Target, the HTH-type transcriptional repressor YtrA from Oceanivirga: MEFNNKSPIYIQIVDEIIDDIIKKKYVAGEKMISIRDLAVKYTINQNTAMKCLKELELLGIIENRRGIGYFLTEDSKKISSLKKEKVKTSIKNFIKDMSVAGFTKDEIIELIEKEYE

Starting binder, an antibody Fv: VH: DVQLQESGPSLVKPSQTLSLTCSVTGDSIEYGQGSWIRKFPGNRLEYMGYVIIYGLAVYNPSLKSRISITRDTSKNQYYLDLNSVTTEDTATYYCANVDNDYWGQGTLVTVSA VL: DIVLTQSPATLSVTPGNSVSLSCRASQSVGTELHWYQQKSHESPRLLIKAASTLESGIPSRFSGSGSGTDFTLSINSVETEDFGMYFCQQLYVPPQTFGGGTKLEIK

In silico complex, binder last:
Amino acid sequence: MEFNNKSPIYIQIVDEIIDDIIKKKYVAGEKMISIRDLAVKYTINQNTAMKCLKELELLGIIENRRGIGYFLTEDSKKISSLKKEKVKTSIKNFIKDMSVAGFTKDEIIELIEKEYE
Amino acid sequence: DVQLQESGPSLVKPSQTLSLTCSVTGDSIEYGQGSWIRKFPGNRLEYMGYVIIYGLAVYNPSLKSRISITRDTSKNQYYLDLNSVTTEDTATYYCANVDNDYWGQGTLVTVSA
Amino acid sequence: DIVLTQSPATLSVTPGNSVSLSCRASQSVGTELHWYQQKSHESPRLLIKAASTLESGIPSRFSGSGSGTDFTLSINSVETEDFGMYFCQQLYVPPQTFGGGTKLEIK
């Protein structure tokens, strides 16, 4: 796992799990990766893995079923909203990068249209 | 070094919205955590909530109906909006990063008619 | 809400002596507890995170111990710069509540 050095590891792992959810690697109500398996997957201690899953629970993305584990929320509106926000962030970052490079809105639109050929 | 600084009004009238800005320098907030904490007269601290990637936020349930914490990564800023304030919201407001190892200097906000 | 009870409310000490500050949680928080120092007119400063991990730049005379519901901040050989307020905070479940504080003052 490649972690960048500018942000907390647990936030980067939370982002990876969000990606898996958006890519439908989990279905609504499915059991999430366990704390132990998450720790092995990312080569992190179990306290960090627990923090990642706790964070997702606090955000309402996953739900704890006592004695069983964590499960992806059944709230489809929550997942849809999460996807929209991630897409929105990607678009904003793209626009920022193009503006720094000197592209105008019209030039960006033209370039995007070319890529759809 | 990471630095945080709060800015906004020092006086707000009851029923208005308190709006504060936390400006961050020395690191990008893109994968950061922006927390808001306030200190009431009498030295009581209250954790108000935080925001992380994608604008995902967690709020203190006691403030849930009145609070909004947002961010703008292009300006490298976090924001606090607290609606319908009363004199009980008079406090020094702080922003802090993840794990609260860097804090702003704090800004005193007085809610008074 | 998890209530953190700090004791004593005020602790008077002669510089050079050692002290211990208590923080008790109303339910287990594991090791998810931070300790802060706040001097007059300053922002809080993180001293100890995760119950026992000394934050970078904090003098080694500070130490933390405990887990579950009972936590202790110890200051070995108190210096004049150590006087002020000390707060604990739990980060186990929201709201991430603070204790009421202990004032450390010169005897």

The site is mostly helical. It mixes hydrophobic target residues (Y10, I11, I18, L58, L59) with charged ones (D15, K51, E55, K86), beside a loop carrying K6, S7 and P8. Numbering is sequential along each chain. All structures and binding outcomes here are computed, not measured.

## Candidate 1

Q: What happens to binding if we go with heavy-chain Y31K?

A: Predicted binding gets much weaker. In CDR-H1, the tyrosine rests against target S7, I11 and D15 and hydrogen-bonds to D15. With lysine, no reliable bound structure emerges. Lysine could in principle pair with aspartate, but that apparently cannot replace the ring.

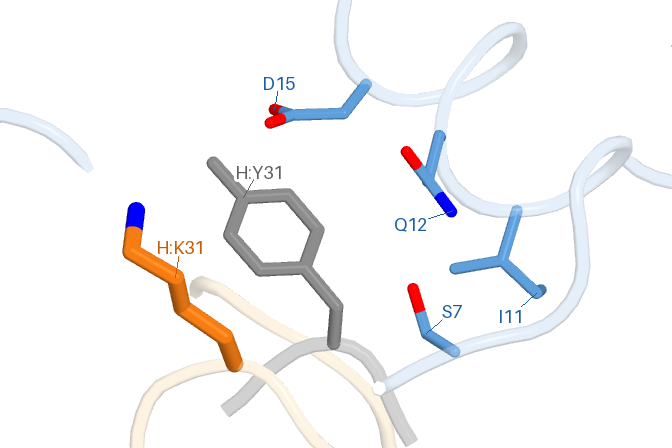
Heavy-chain Y31K near target S7, I11, Q12 and D15, with the old side chain gray, the new one orange and target residues blue. These views use one predicted model apiece and draw its polar contacts as dashes; the text goes by what most predictions agree on, which may be fewer bonds.

## Candidate 2

Q: What do heavy-chain Y50E and I52N do to the interaction?

A: They are predicted to loosen it greatly. Both original CDR-H2 residues touch target E55, and the tyrosine hydrogen-bonds to it. The mutant's placement is uncertain. Repulsion between glutamates is plausible, though either mutation could be responsible.

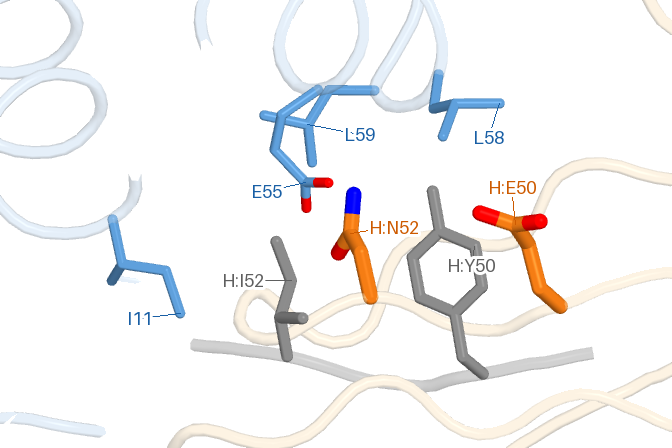
Heavy-chain Y50E and I52N with target I11, E55, L58 and L59.

## Candidate 3

Q: How would binding shift with light-chain E55Q and P94F?

A: It is expected to strengthen, and this becomes the parent. Light-chain position 55, in CDR-L2, makes no steady contact before or after. In CDR-L3, phenylalanine lies against target L58 as proline did, perhaps covering it better, but this candidate cannot separate the two mutations.

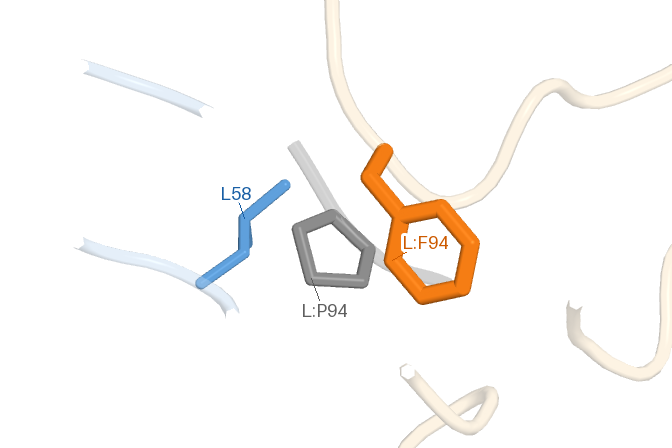
Light-chain P94F with target L58.

## Candidate 4

Q: Which way does affinity move with heavy-chain Y50W?

A: Sharply downward, in the prediction. No convincing complex forms. Tryptophan is aromatic too, but it is bulkier and lacks tyrosine's hydroxyl, so it probably cannot reproduce the hydrogen bond to target E55.

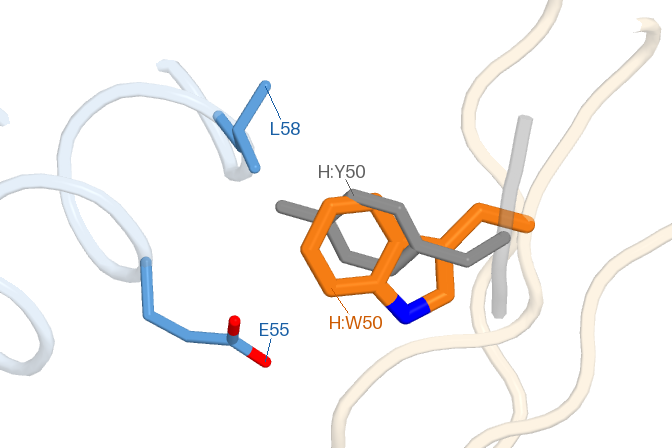
Heavy-chain Y50W with target E55 and L58.

## Candidate 5

Q: Could you tell me whether light-chain F94M improves affinity?

A: No, predicted affinity drops. Phenylalanine sits against target L58, whereas methionine only grazes it. A flexible chain seems a poorer partner for this leucine than a flat ring.

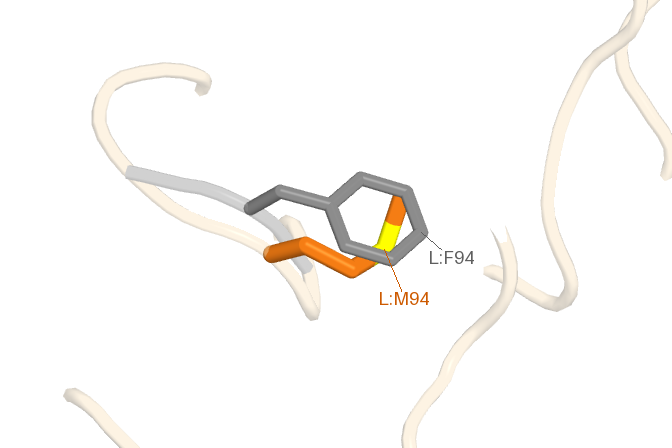
Light-chain F94M, with the parent laid onto the new pose and no target residue close enough to draw.

## Candidate 6

Q: What happens if we go with heavy-chain Y54I and light-chain F94W?

A: Computed binding gets far weaker. Heavy-chain Y54, in CDR-H2, hydrogen-bonds to target D15 and K86 and also contacts I18, E85 and T89. Isoleucine cannot make those bonds, and tryptophan may crowd target L58. The mutant has no dependable pose, and the blame cannot be divided.

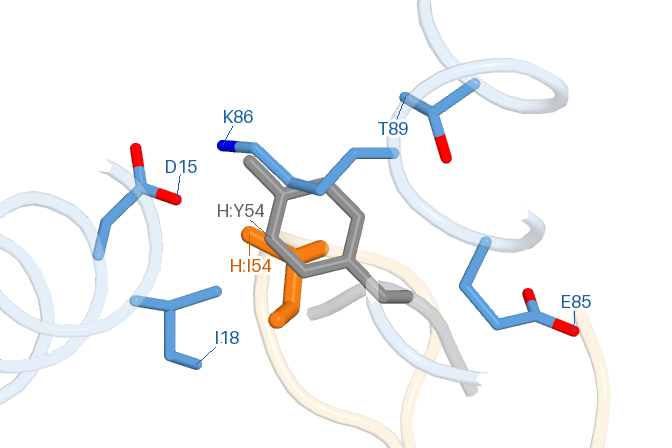
Heavy-chain Y54I with target D15, I18, E85, K86 and T89.

## Candidate 7

Q: What do heavy-chain Y50T and A57R do to the interaction?

A: They loosen the modelled interaction severely, leaving the binding geometry unresolved. Threonine is probably too short to reach target E55 as tyrosine does. Arginine may add trouble by putting bulk and charge where alanine just brushes target L59.

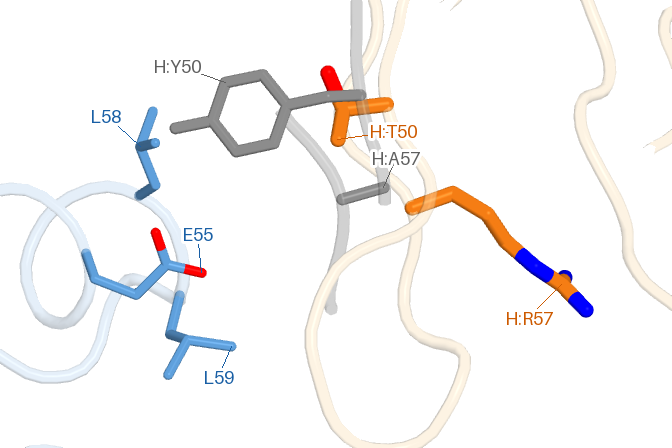
Heavy-chain Y50T and A57R with target E55, L58 and L59.

## Candidate 8

Q: How would binding shift with light-chain F94A?

A: It is expected to weaken. Alanine still meets target L58, but offers much less surface. Together with the methionine result, this suggests that the phenylalanine ring itself contributes.

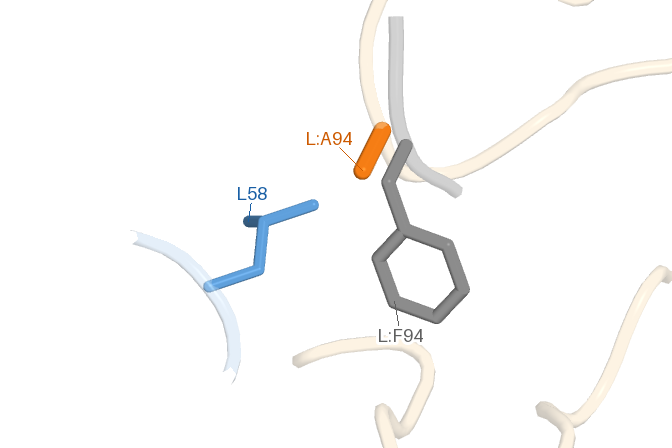
Light-chain F94A with target L58.

## Candidate 9

Q: Which way does affinity move with heavy-chain Y50K and Y54S?

A: Predicted affinity moves steeply downward. The mutations remove tyrosines that hydrogen-bond to target E55, D15 and K86, and the binder can no longer be placed reliably. Any attraction between lysine and target E55 seems too little to compensate.

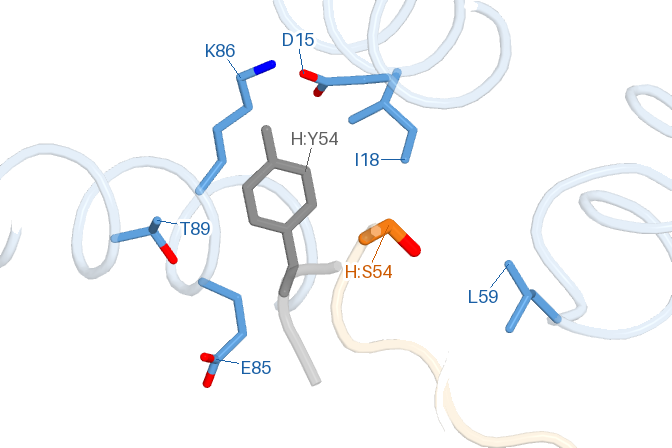
Heavy-chain Y54S, laid onto the parent's pose, with target D15, I18, L59, E85, K86 and T89.

## Candidate 10

Q: Does heavy-chain Q33K improve affinity?

A: Yes, computed affinity improves, giving a new parent. This CDR-H1 position keeps its hydrogen bond to target Y10 and adds a salt bridge to target E55, the likely source of the gain. Heavy-chain Y31 also picks up target Q12, and heavy-chain I52 reaches target L59.

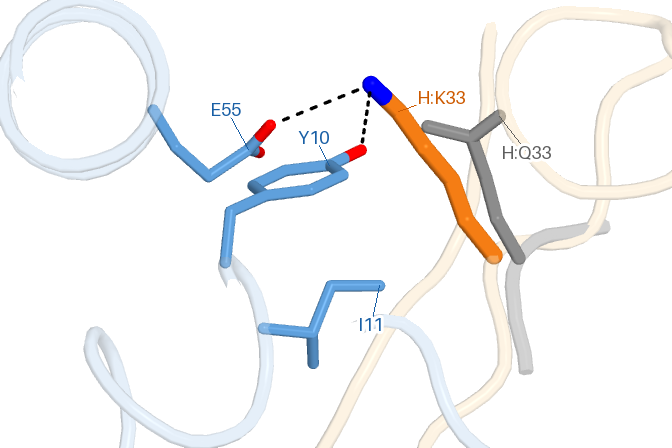
Heavy-chain Q33K with target Y10, I11 and E55.

## Candidate 11

Q: What happens to binding with heavy-chain G32Q?

A: It is predicted to improve, and the mutation joins the parent. Glycine hardly reaches target I11, while glutamine hydrogen-bonds to the backbone of target K6, plausibly anchoring that loop.

Other contacts rearrange. Heavy-chain D99 gains packing against target P8 and Y10 and a hydrogen bond to Y10. Heavy-chain Y31 lets go of target S7 and Q12, and heavy-chain V98 of target P8.

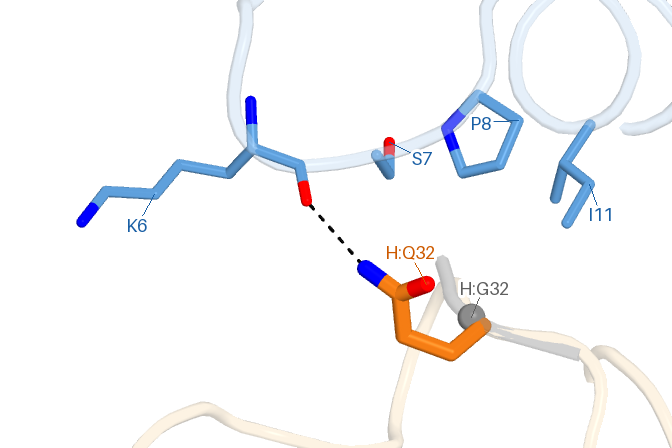
Heavy-chain G32Q with target K6, S7, P8 and I11.

## Candidate 12

Q: What do heavy-chain K33S and D99T do to the interaction?

A: They are predicted to loosen it drastically. In the parent, the lysine forms a salt bridge with target E55, the aspartate forms one with target K51, and both hydrogen-bond to target Y10. The neutral replacements yield no trustworthy pose, possibly because both charge pairs are gone.

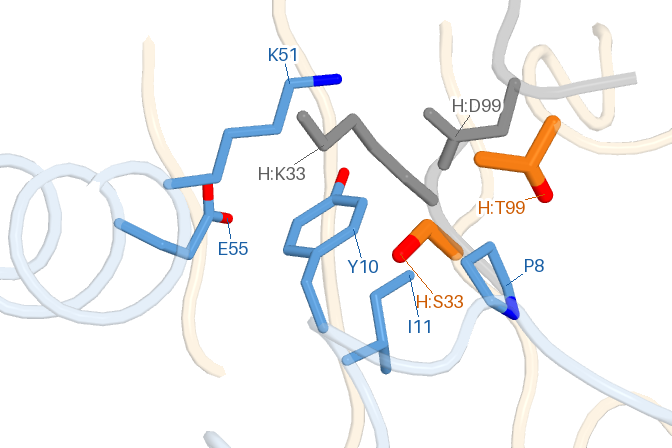
Heavy-chain K33S and D99T with target P8, Y10, I11, K51 and E55.

## Candidate 13

Q: How would binding shift with heavy-chain D101G?

A: It is expected to stay about the same, so the parent is kept. Neither residue at this CDR-H3 position makes a lasting contact with the target.

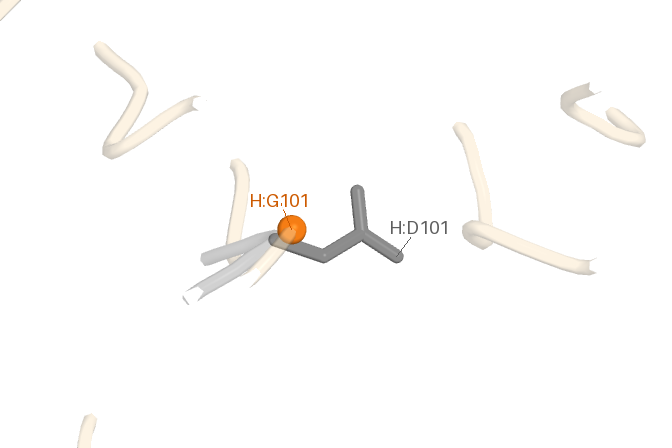
Heavy-chain D101G, with no target residue close enough to draw.

## Candidate 14

Q: Which way does affinity move with light-chain V93S?

A: Predicted affinity stays roughly put, and the mutation is not kept. Although next to light-chain F94, neither valine nor serine engages the target consistently.

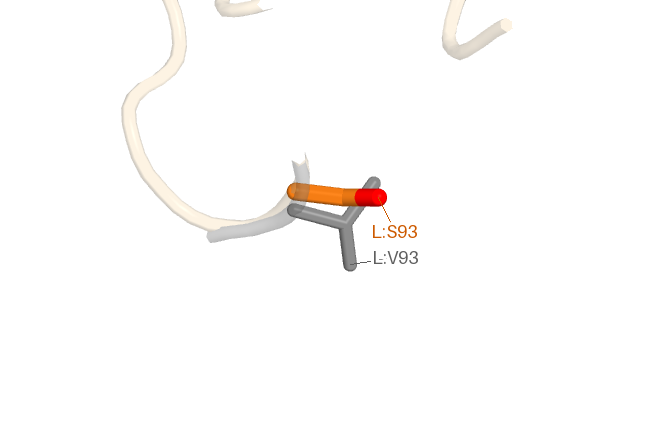
Light-chain V93S, with no target residue near enough to show.

## Candidate 15

Q: Could you tell me whether heavy-chain D99M improves affinity?

A: No, modelled affinity drops a long way. This CDR-H3 aspartate pairs with target K51, hydrogen-bonds to Y10 and touches P8. Methionine holds none of these contacts, suggesting that the spot needs a short, negatively charged side chain.

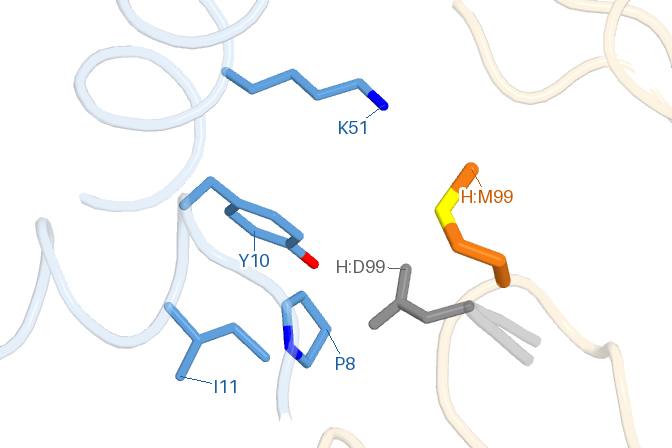
Heavy-chain D99M with target P8, Y10, I11 and K51.

## Candidate 16

Q: What happens if we go with heavy-chain I52Y?

A: Predicted binding gets much weaker. Tyrosine keeps isoleucine's contacts with target I11, E55 and L59 and even adds a hydrogen bond to E55. However, heavy-chain Y31 loses its packing against target I11 and D15, and light-chain Y92 loses its backbone hydrogen bond to target K54. The larger ring may wedge the surfaces apart.

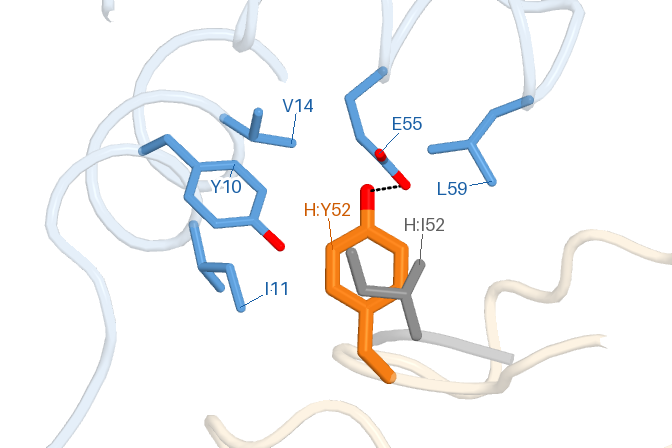
Heavy-chain I52Y with target Y10, I11, V14, E55 and L59.

## What the predictions favor

The best design is candidate 11, carrying heavy-chain G32Q and Q33K and light-chain E55Q and P94F. It has a confidently modelled interface and is predicted to bind far better than the start.

Its sequence: VH: DVQLQESGPSLVKPSQTLSLTCSVTGDSIEYQKGSWIRKFPGNRLEYMGYVIIYGLAVYNPSLKSRISITRDTSKNQYYLDLNSVTTEDTATYYCANVDNDYWGQGTLVTVSA VL: DIVLTQSPATLSVTPGNSVSLSCRASQSVGTELHWYQQKSHESPRLLIKAASTLQSGIPSRFSGSGSGTDFTLSINSVETEDFGMYFCQQLYVFPQTFGGGTKLEIK

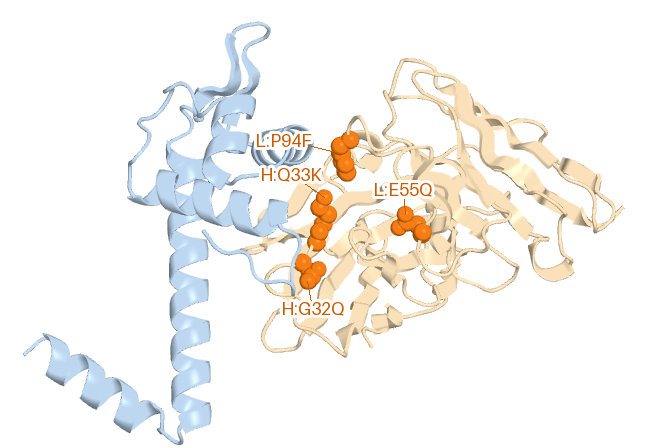
The final complex, with the target pale blue, the binder pale orange and side chains that differ from the start as orange spheres.

The predictions favor tyrosine at heavy-chain 31 and 50, facing target D15 and E55 respectively. Heavy-chain Y54 probably belongs with them, although it is never mutated alone. Around target Y10 they favor complementary charges: heavy-chain K33 for target E55 and heavy-chain D99 for target K51. Nearby, heavy-chain Q32 supplies a polar link to the target's loop backbone.

The target's I11, L58 and L59 are met by aliphatic heavy-chain I52, I53, L56 and V58, and by light-chain F94, where the ring does better than methionine or alanine.

The predictions argue against replacing the contact tyrosines, neutralizing the salt bridges, or fitting larger rings at heavy-chain 50 and 52. Single mutations away from the contacts make little difference, and a new hydrogen bond is a poor trade when other contacts come undone.